Researcher: This site on MazF, a toxin-family protein from Euryarchaeota, poses a mixed chemical problem. Hydrophobic side chains lie among lysines, arginines and polar loops, so a binder has to cover greasy surface while satisfying the polar groups it takes away from water. Our binder is a nanobody.

The target sequence is: MIIEQRDIVLIHFPFTDLSRTKKRPVLVVSSDEFNRLSEDVIVVQITSNLRSGFEEYNVRISNDDLEICYGKPIIPSIVKPYIIFSLDKGLIIKKIGKLNEDKFREVLEKLKEVIFPQ

The starting nanobody is: QVQLVESVGGLVQPGDSLRLSCAASGPTSRIYATAWFRQVPGKEREFVSHINRDGTTDYADSVEGRFTISRDSAKRTVYLQMNTLAPEDTAAYYCAATLDDVIQTWDQEYWDSWGQGTLVTVSS

The predicted pose of the binder on its target:
């Protein structure tokens, strides 16, 4: 499975409690150049809980923001650029879709705001 | 392990209303979302509605405006109020729950727990 920047993917996300397998949607933010060289991708969390986290840093997405949608549409959701981690490609279950360039730029701008003083 | 039990469905006339309930037991505080699906024999289960932890709801186009999903957290029960029923609403109705965040609610693969289903028949 080839994973590209702006892909939205479903992943296995391990937990330590008694919960069963945890599946989470994430957005790939790492560049395609990095993705080709590494066994990992860099991702940010997606959630359908619109009130989660820090509103001022959340990016709202909907199915209209997908350049590509594999299978069923997504519901209104948020990207949390401040929840960022490295993910082994082997933990990717499937592609959900690909975020369009305009909305992805918005995600990168929020990520910049989280990391750099303004 | 979350367990789900649907209320008894029924036989109704076109234009009637019916309310289904889905009672949850087990570690219900871990439920992230609860949904209703329905299945006509010979077809795949189709999404009807969901409600997530924060109260956000979503509906299939075919039921929007007629059906309402709601939750009574004290009773650990989710309801589906079905108004203006039509013969095309005849199906087995299933309650489902997930412990995980789902952004493709229409896809039955993401739902971890399922009830046994209850038959709703709208006479033609």
């Amino acid at each position: 499975m080839i994973i590209e920047q702006r892909d939205i993917v479903l992943i296995h996300f391990p937990f330590t409690d008694l919960s069963r397998t945890k599946k989470r949607p994430v957005l790939v933010v790492s560049s395609d150049e990095f993705n080709r060289l590494s066994e990992d991708v860099i991702v940010v969390q997606i959630t359908s809980n619109l009130r989660s986290g820090f509103e001022e840093y959340n990016v709202r997405i909907s199915n209209d923001d997908l350049e590509i949608c594999y299978g069923k549409p997504i519901i209104p959701s948020i990207v949390k650029p401040y929840i960022i981690f490295s993910l082994d490609k082997g933990l990717i279950i499937k592609k959900i879709g690909k975020l369009n360039e305009d909305k992805f730029r918005e995600v990168l701008e929020k990520l910049k705001e989280v990391i750099f003083p303004q | 392990q979350v367990q789900l039990v649907e209320s008894v469905g029924g036989l109704v006339q076109p234009g009637d209303s019916l309310r289904l309930s889905c009672a949850a037991s087990g570690p219900t505080s871990r439920i992230y979302a609860t949904a209703w699906f329905r299945q006509v024999p010979g077809k795949e289960r189709e999404f009807v509605s969901h409600i997530n932890r924060d109260g956000t709801t979503d509906y299939a186009d075919s039921v929007e405006g007629r059906f309402t999903i709601s939750r009574d957290s004290a009773k650990r029960t989710v309801y589906l109020q079905m108004n203006t029923l039509a013969p095309e609403d005849t199906a087995a109705y299933y309650c489902a729950a997930t412990l995980d965040d789902v952004i493709q609610t229409w896809d039955q693969e993401y739902w971890d727990s399922w009830g046994q289903g209850t038959l709703v028949t709208v006479s033609s």

Modeller: All the structures and binding effects here are computed, with no experimental measurement behind them. Numbering runs sequentially along each chain, without an antibody scheme. Mutations are always in the nanobody, and each variant is compared with the working design, the best so far.

Researcher: What happens with Leu99 to Tyr, Ile103 to Leu and Asp107 to Thr, all in the CDR3 loop?

Modeller: Computed binding goes down sharply. At the start, Ile103 nestles against target Pro25, Ile46, Ser48, Ile74 and Ile96, Asp107 forms a salt bridge with target Lys94, and Leu99 only grazes target Lys22. Threonine cannot keep that charge pairing, but the variant has no reliable placement, so the cause stays open.

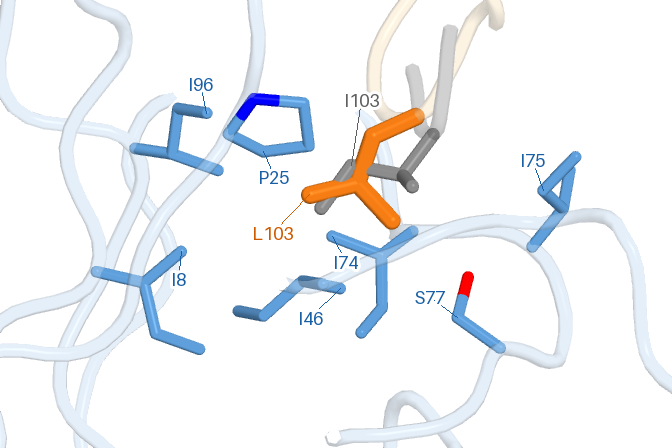
Ile103 to Leu, with the old side chain gray, the new one orange and target residues, including Pro25, Ile46 and Ile74, blue. The close-ups each come from a single predicted structure, whose polar contacts are dashed; the text counts only contacts that most of the models share.

Researcher: And Asp54 to Thr in CDR2, with Ile103 to Leu and Tyr110 to Phe in CDR3?

Modeller: That ranks worse than the starting design. Asp54 originally hydrogen-bonds to the backbone of target Leu50, while Tyr110 rests on target Leu10 and hydrogen-bonds to Lys94. Phenylalanine keeps the ring but lacks the hydroxyl, a possible cost, though the new contacts are uncertain.

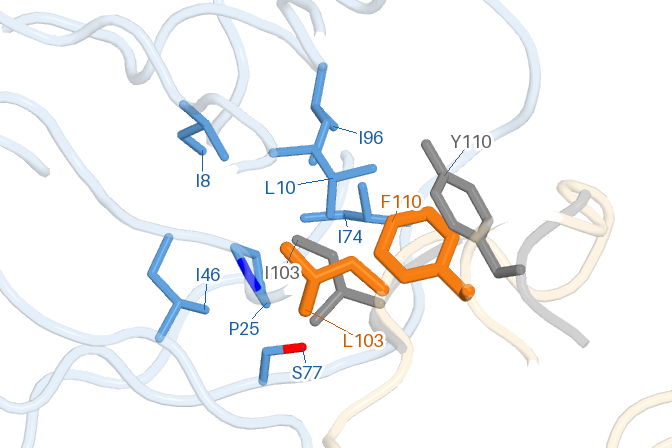
Ile103 to Leu and Tyr110 to Phe, near target Leu10, Pro25, Ile46 and Ile96.

Researcher: What about Arg30 to Ser in CDR1, Asn52 to Arg in CDR2 and Asp101 to Leu in CDR3?

Modeller: The modelled interface deteriorates badly, leaving no dependable pose. In the working design, Asp101 hydrogen-bonds to target Thr47 and Ser48, and Asn52 to the backbone of that same serine, while Arg30 hardly reaches the target. Leucine's side chain cannot hydrogen-bond and arginine is much longer than asparagine, so either might disrupt this polar cluster.

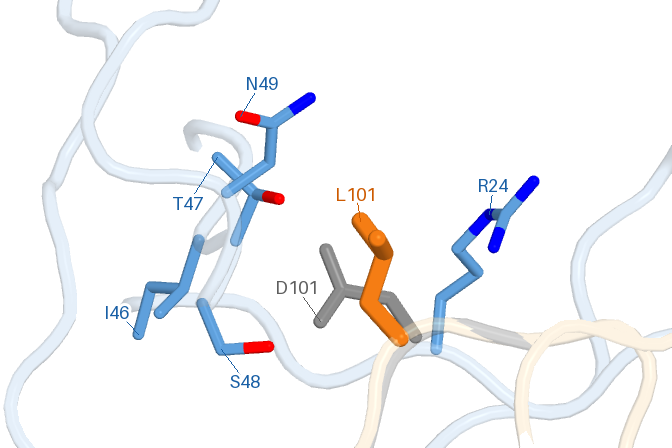
Asp101 to Leu, beside target Arg24, Thr47 and Ser48.

Researcher: Suppose we take Asp54 to Asn, Asp101 to Asn and Asp107 to Met.

Modeller: It scores far below the working design. Asparagine keeps aspartate's shape but replaces an accepting oxygen with a donor group, which may not suit target Thr47 and Ser48. The mutations also remove negative charge facing a basic site. Without a trustworthy pose, both explanations are inferences.

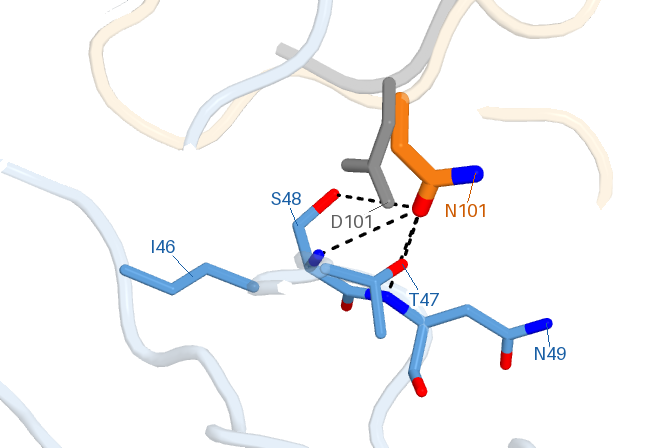
Asp101 to Asn, beside target Thr47, Ser48 and Asn49.

Researcher: How does Thr56 to Ser in CDR2 fare with Gln104 to Trp and Tyr110 to Asp in CDR3?

Modeller: The set is predicted to impair binding severely. Thr56 has no steady contact to lose, but Gln104 hydrogen-bonds to the target backbone at Tyr70 and Lys72, which bulky tryptophan may not manage. Aspartate at 110 also gives up the ring that lay against target Leu10. Where the new side chains settle is unresolved.

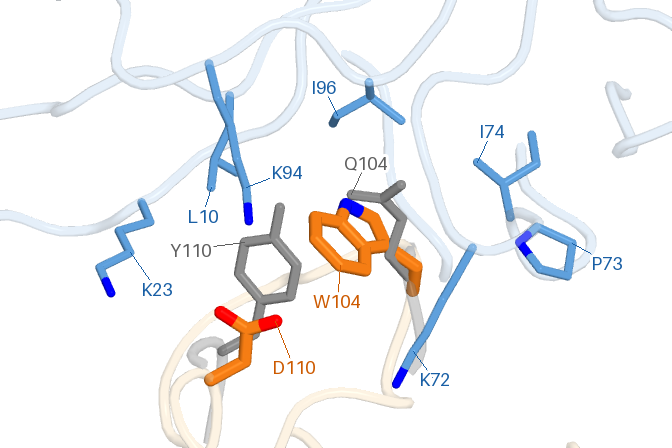
Gln104 to Trp and Tyr110 to Asp, with target Leu10, Lys72, Lys94 and Ile96.

Researcher: And Tyr32 to Gln in CDR1, with Asn52 to Gln and Gln104 to Leu?

Modeller: Computed binding goes down, and the pose is unclear. Tyr32 normally hydrogen-bonds to target Thr47 and the Asn49 backbone. Glutamine removes the ring there and lengthens the side chain at 52, while leucine lacks the amide of Gln104. Any of these could contribute.

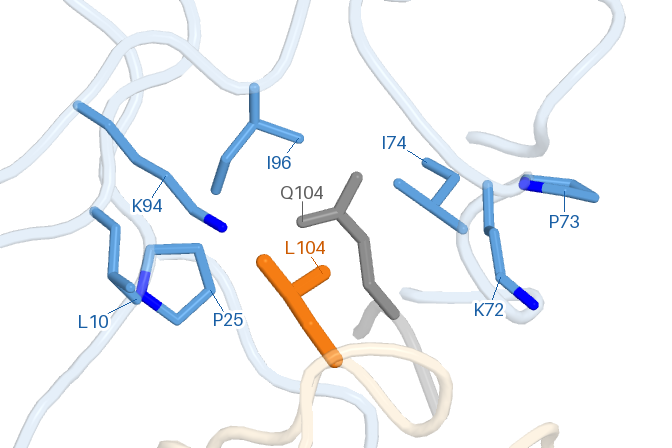
Gln104 to Leu, near target Lys72, Ile74 and Ile96.

Researcher: What do Arg30 to Pro, Asn52 to Thr and Asp100 to Lys do?

Modeller: Together they rank far worse. Asp100, in CDR3, lies against target Lys22 and Lys23 and hydrogen-bonds to the latter's backbone. A lysine there would plausibly be repelled, although proline could also reshape CDR1 and threonine might miss target Ser48. No firm pose distinguishes these possibilities.

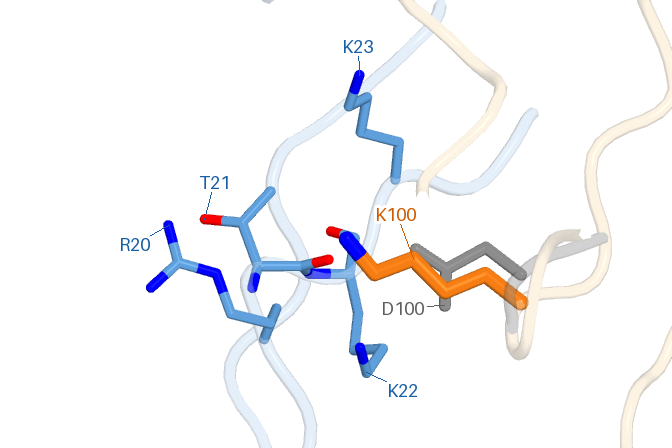
Asp100 to Lys, with the variant laid onto the earlier design's pose, near target Arg20, Lys22 and Lys23.

Researcher: Consider Asp58 to Glu in CDR2, with Gln104 to Tyr and Asp107 to Asn.

Modeller: That variant scores far below the working design and cannot be placed with confidence. Asp58 only brushes target Ile75, so I suspect the other positions more: tyrosine replaces the amide that reaches the target backbone, and asparagine removes the charge paired with target Lys94.

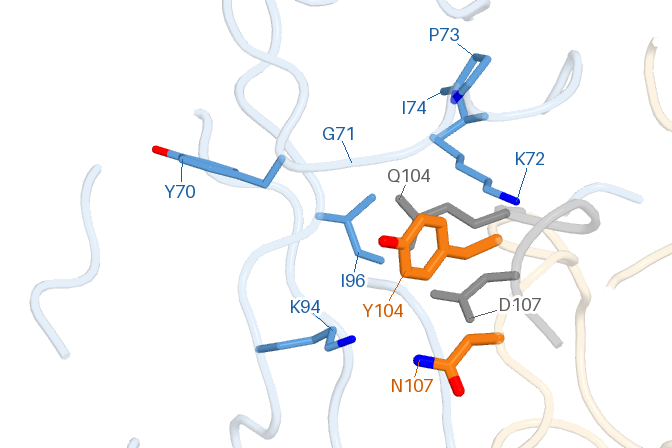
Gln104 to Tyr and Asp107 to Asn, near target Tyr70, Lys72 and Lys94.

Researcher: What about Arg30 to Gly, Asp101 to Gly and Val102 to Ile?

Modeller: The modelled interface deteriorates. Val102, in CDR3, bonds to target Ser48 through its own backbone, which isoleucine could in principle preserve. Glycine at 101 deletes the carboxylate and may loosen the loop, but the new geometry is too uncertain to confirm that.

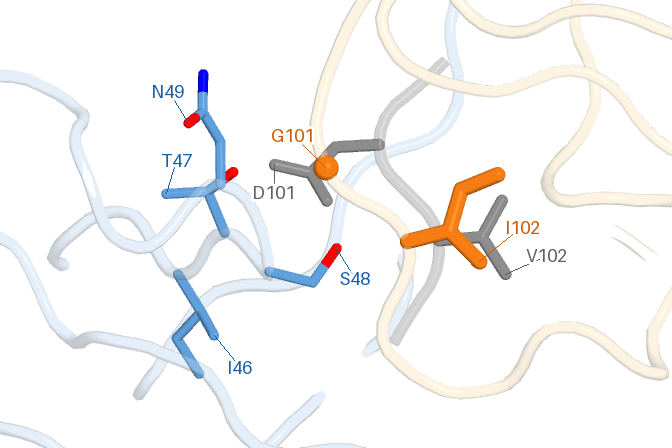
Asp101 to Gly and Val102 to Ile, beside target Ile46, Thr47 and Ser48.

Researcher: And Tyr32 to His, Gln104 to His and Tyr110 to Ser?

Modeller: Computed binding drops steeply, with no settled pose. Each original side chain hydrogen-bonds to the target. The replacements can form such bonds too, but differ in reach and shape, which suggests that polarity alone is not enough.

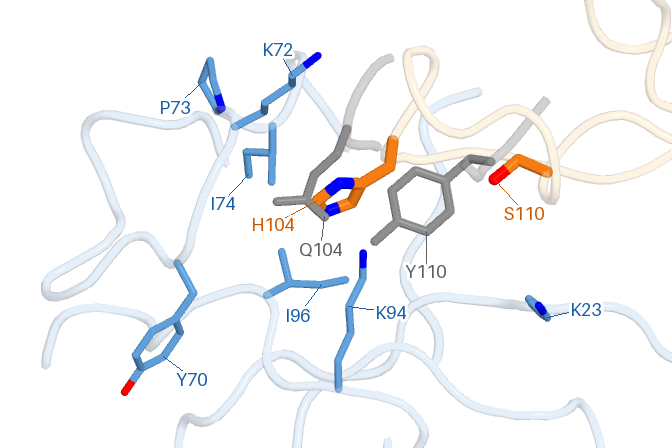
Gln104 to His and Tyr110 to Ser, with target Tyr70, Lys72 and Lys94.

Researcher: What does Asp101 to Tyr do alone?

Modeller: It is predicted to impair binding greatly, and here the effect belongs to one mutation. A compact carboxylate bonded to target Thr47 and Ser48 becomes a large neutral ring. No credible pose emerges, but lost hydrogen bonds and crowding are reasonable inferences.

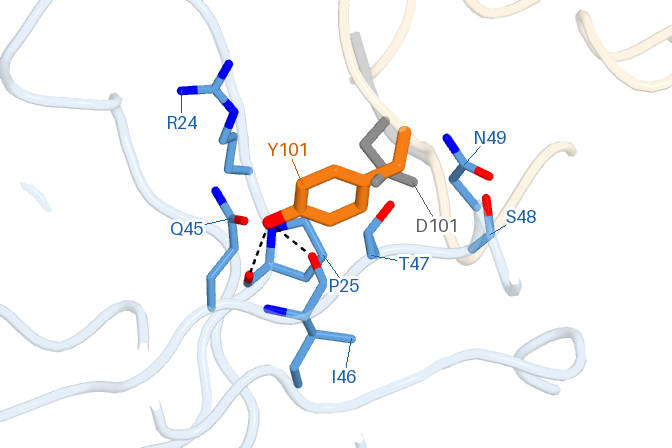
Asp101 to Tyr, among target Arg24, Pro25, Thr47 and Ser48.

Researcher: And Asp101 to Tyr combined with Asp54 to Val and Gln104 to Phe?

Modeller: This also ranks far worse, so the starting nanobody remains the working design. The added mutations remove polar groups that bonded to the target backbone. With the pose undetermined and Tyr101 already damaging alone, their own cost is unknown.

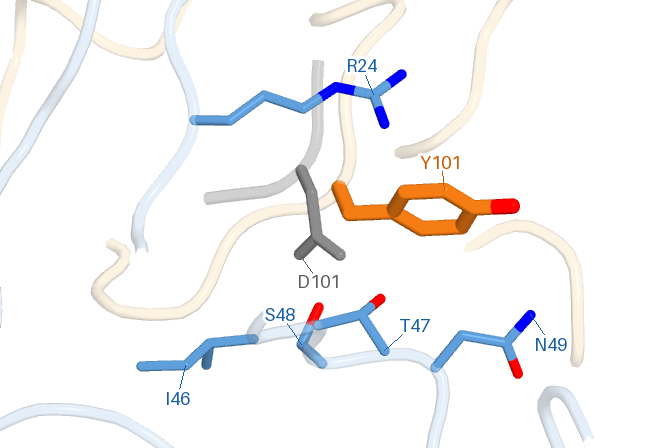
Asp101 to Tyr, near target Arg24, Thr47, Ser48 and Asn49.

Researcher: What happens with Arg53 to Ser and Asp58 to Tyr in CDR2, plus Ile103 to Leu?

Modeller: Computed binding goes up sharply, and this becomes the working design. Arg53 had no stable contact, whereas Ser53 hydrogen-bonds to target Asn49. Tyr58 lies against target Ile75 and Pro76, a nonpolar surface that probably suits a ring better than a carboxylate. Leu103 no longer touches target Ile96, but keeps the rest of its pocket and its backbone bond to target Ile75.

Nearby, the binder's Tyr32 and Asn52 gain hydrogen bonds to target Asn49, and Asn52 also to Ser48. The binder's Asp100 loses its packing against target Lys22, and Asp107 its salt bridge. No single mutation can take the credit, but Leu103, which also appears in two losing variants, is evidently tolerated here.

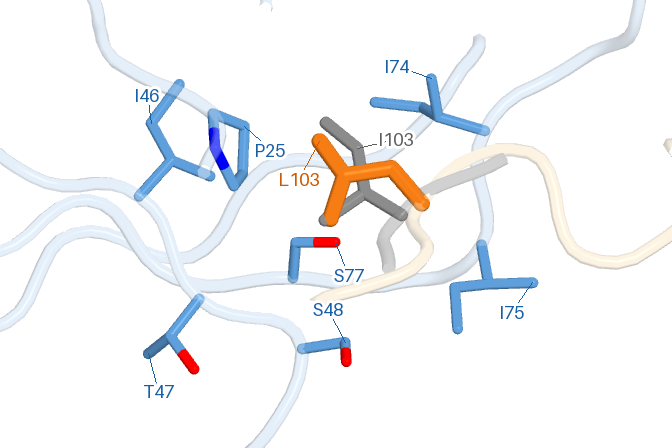
Ile103 to Leu, among target Pro25, Ile46, Ile74 and Ile75.

Researcher: From there, what about Thr105 to Val in CDR3?

Modeller: The modelled interface improves, and Val105 is carried forward. Both residues sit against target Ile75. Valine has a methyl in place of threonine's hydroxyl, likely a better match for that hydrocarbon neighbour. The binder's Asp101 also gains packing against target Arg24.

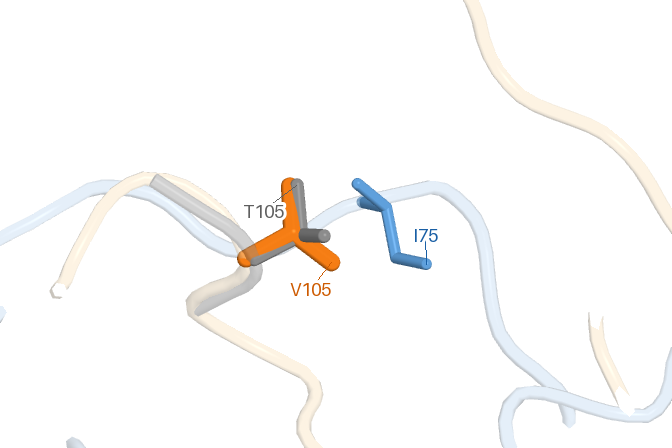
Thr105 to Val, beside target Ile75.

Researcher: And Tyr32 to His, Leu103 to Phe and Val105 to Gly?

Modeller: That scores far below the working design, which stays as it is. His32 only skims target Thr47 and Asn49, where tyrosine made hydrogen bonds, and Gly105 nearly loses target Ile75. Phe103 reaches further, to target Ile8, Ile61 and Ile96, and Tyr58 gains bonds to the target backbone. Yet the binder's Thr56, Leu99 and Asp101 lose hydrogen bonds to target Leu50, Arg24 and Lys23, respectively. The gains apparently fail to offset the losses, though no one mutation can be blamed.

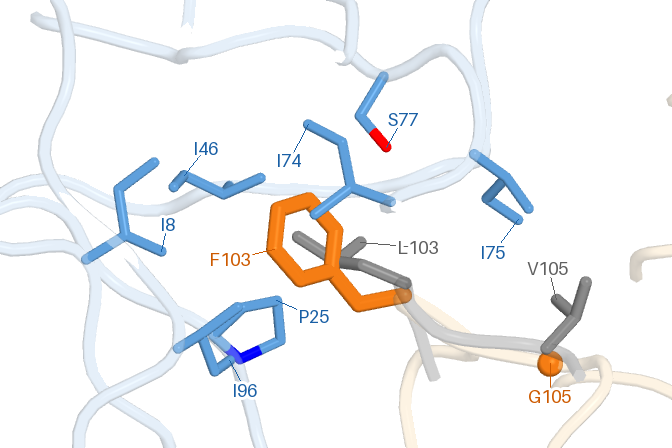
Leu103 to Phe and Val105 to Gly, with target Ile8, Pro25, Ile46 and Ile75.

Researcher: How about Tyr32 to Phe, Leu99 to Thr and Gln108 to Thr?

Modeller: The variant ranks better, and all three mutations are kept. Phe32 still rests on target Asn49, although tyrosine's hydrogen bonds and its packing against target Arg24 are gone. Thr99 contacts target Phe15 where leucine contacted Arg20, and retains its backbone bond to Arg24. Position 108, in CDR3, has no lasting contact before or after, while Leu103 adds target Ser77. These contacts do not clearly explain the gain, but the hydroxyl at 32 appears dispensable in this setting.

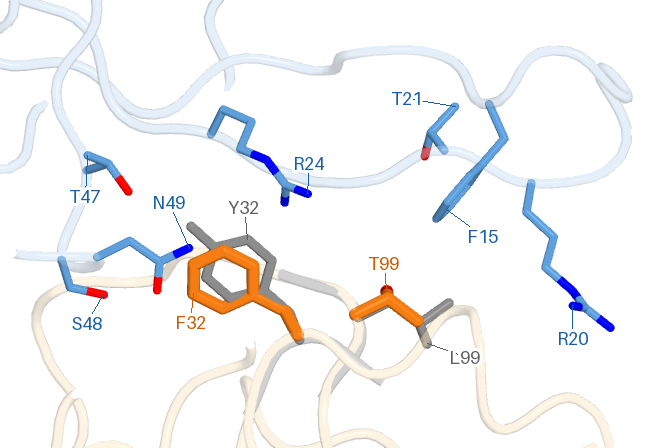
Tyr32 to Phe and Leu99 to Thr, near target Phe15, Arg20, Arg24 and Asn49.

Researcher: Which design is best overall?

Modeller: That one, which ranks far better than the start and has a confidently predicted interface. It carries Tyr32 to Phe, Arg53 to Ser, Asp58 to Tyr, Leu99 to Thr, Ile103 to Leu, Thr105 to Val and Gln108 to Thr.

Its sequence is: QVQLVESVGGLVQPGDSLRLSCAASGPTSRIFATAWFRQVPGKEREFVSHINSDGTTYYADSVEGRFTISRDSAKRTVYLQMNTLAPEDTAAYYCAATTDDVLQVWDTEYWDSWGQGTLVTVSS

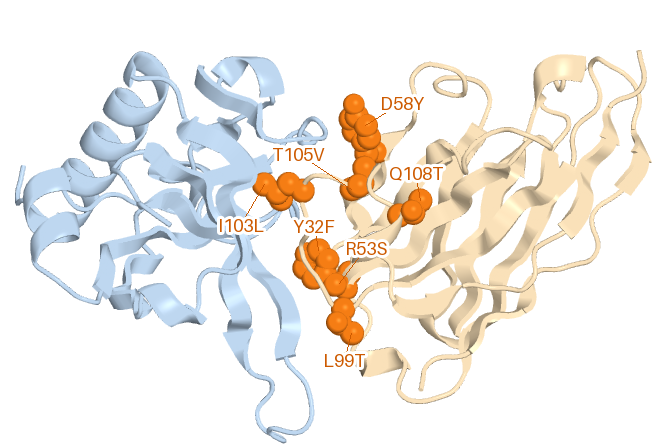
The whole final complex, with the target pale blue, the binder pale orange and side chains that differ from the start as orange spheres.

Researcher: So what does this target want from a binder?

Modeller: The predictions favor closely fitted polar groups beside hydrophobic packing. On the polar side, they favor Asp101 against target Thr47 and Ser48, Asp100 paired with target Lys23, and the Gln104 amide reaching the target backbone at Tyr70 and Lys72. Small polar residues in CDR2, namely Asn52, Ser53, Asp54 and Thr56, engage the target loop from Ser48 to Arg51, and Tyr110 hydrogen-bonds to target Lys94.

For packing, they favor an aliphatic residue such as leucine at 103, among target Pro25, Ile46 and Ile74, with Tyr58, Val105 and Trp106 covering target Ile75, and a phenylalanine or tyrosine ring at 32 against target Asn49.

The cleanest evidence is for valine at 105 and against tyrosine at 101, since those mutations are isolated. More tentatively, because they come only in combinations, the predictions disfavor other replacements of Asp101, lysine at 100, rings or leucine at 104, histidine or glutamine at 32, phenylalanine at 103 and glycine at 105.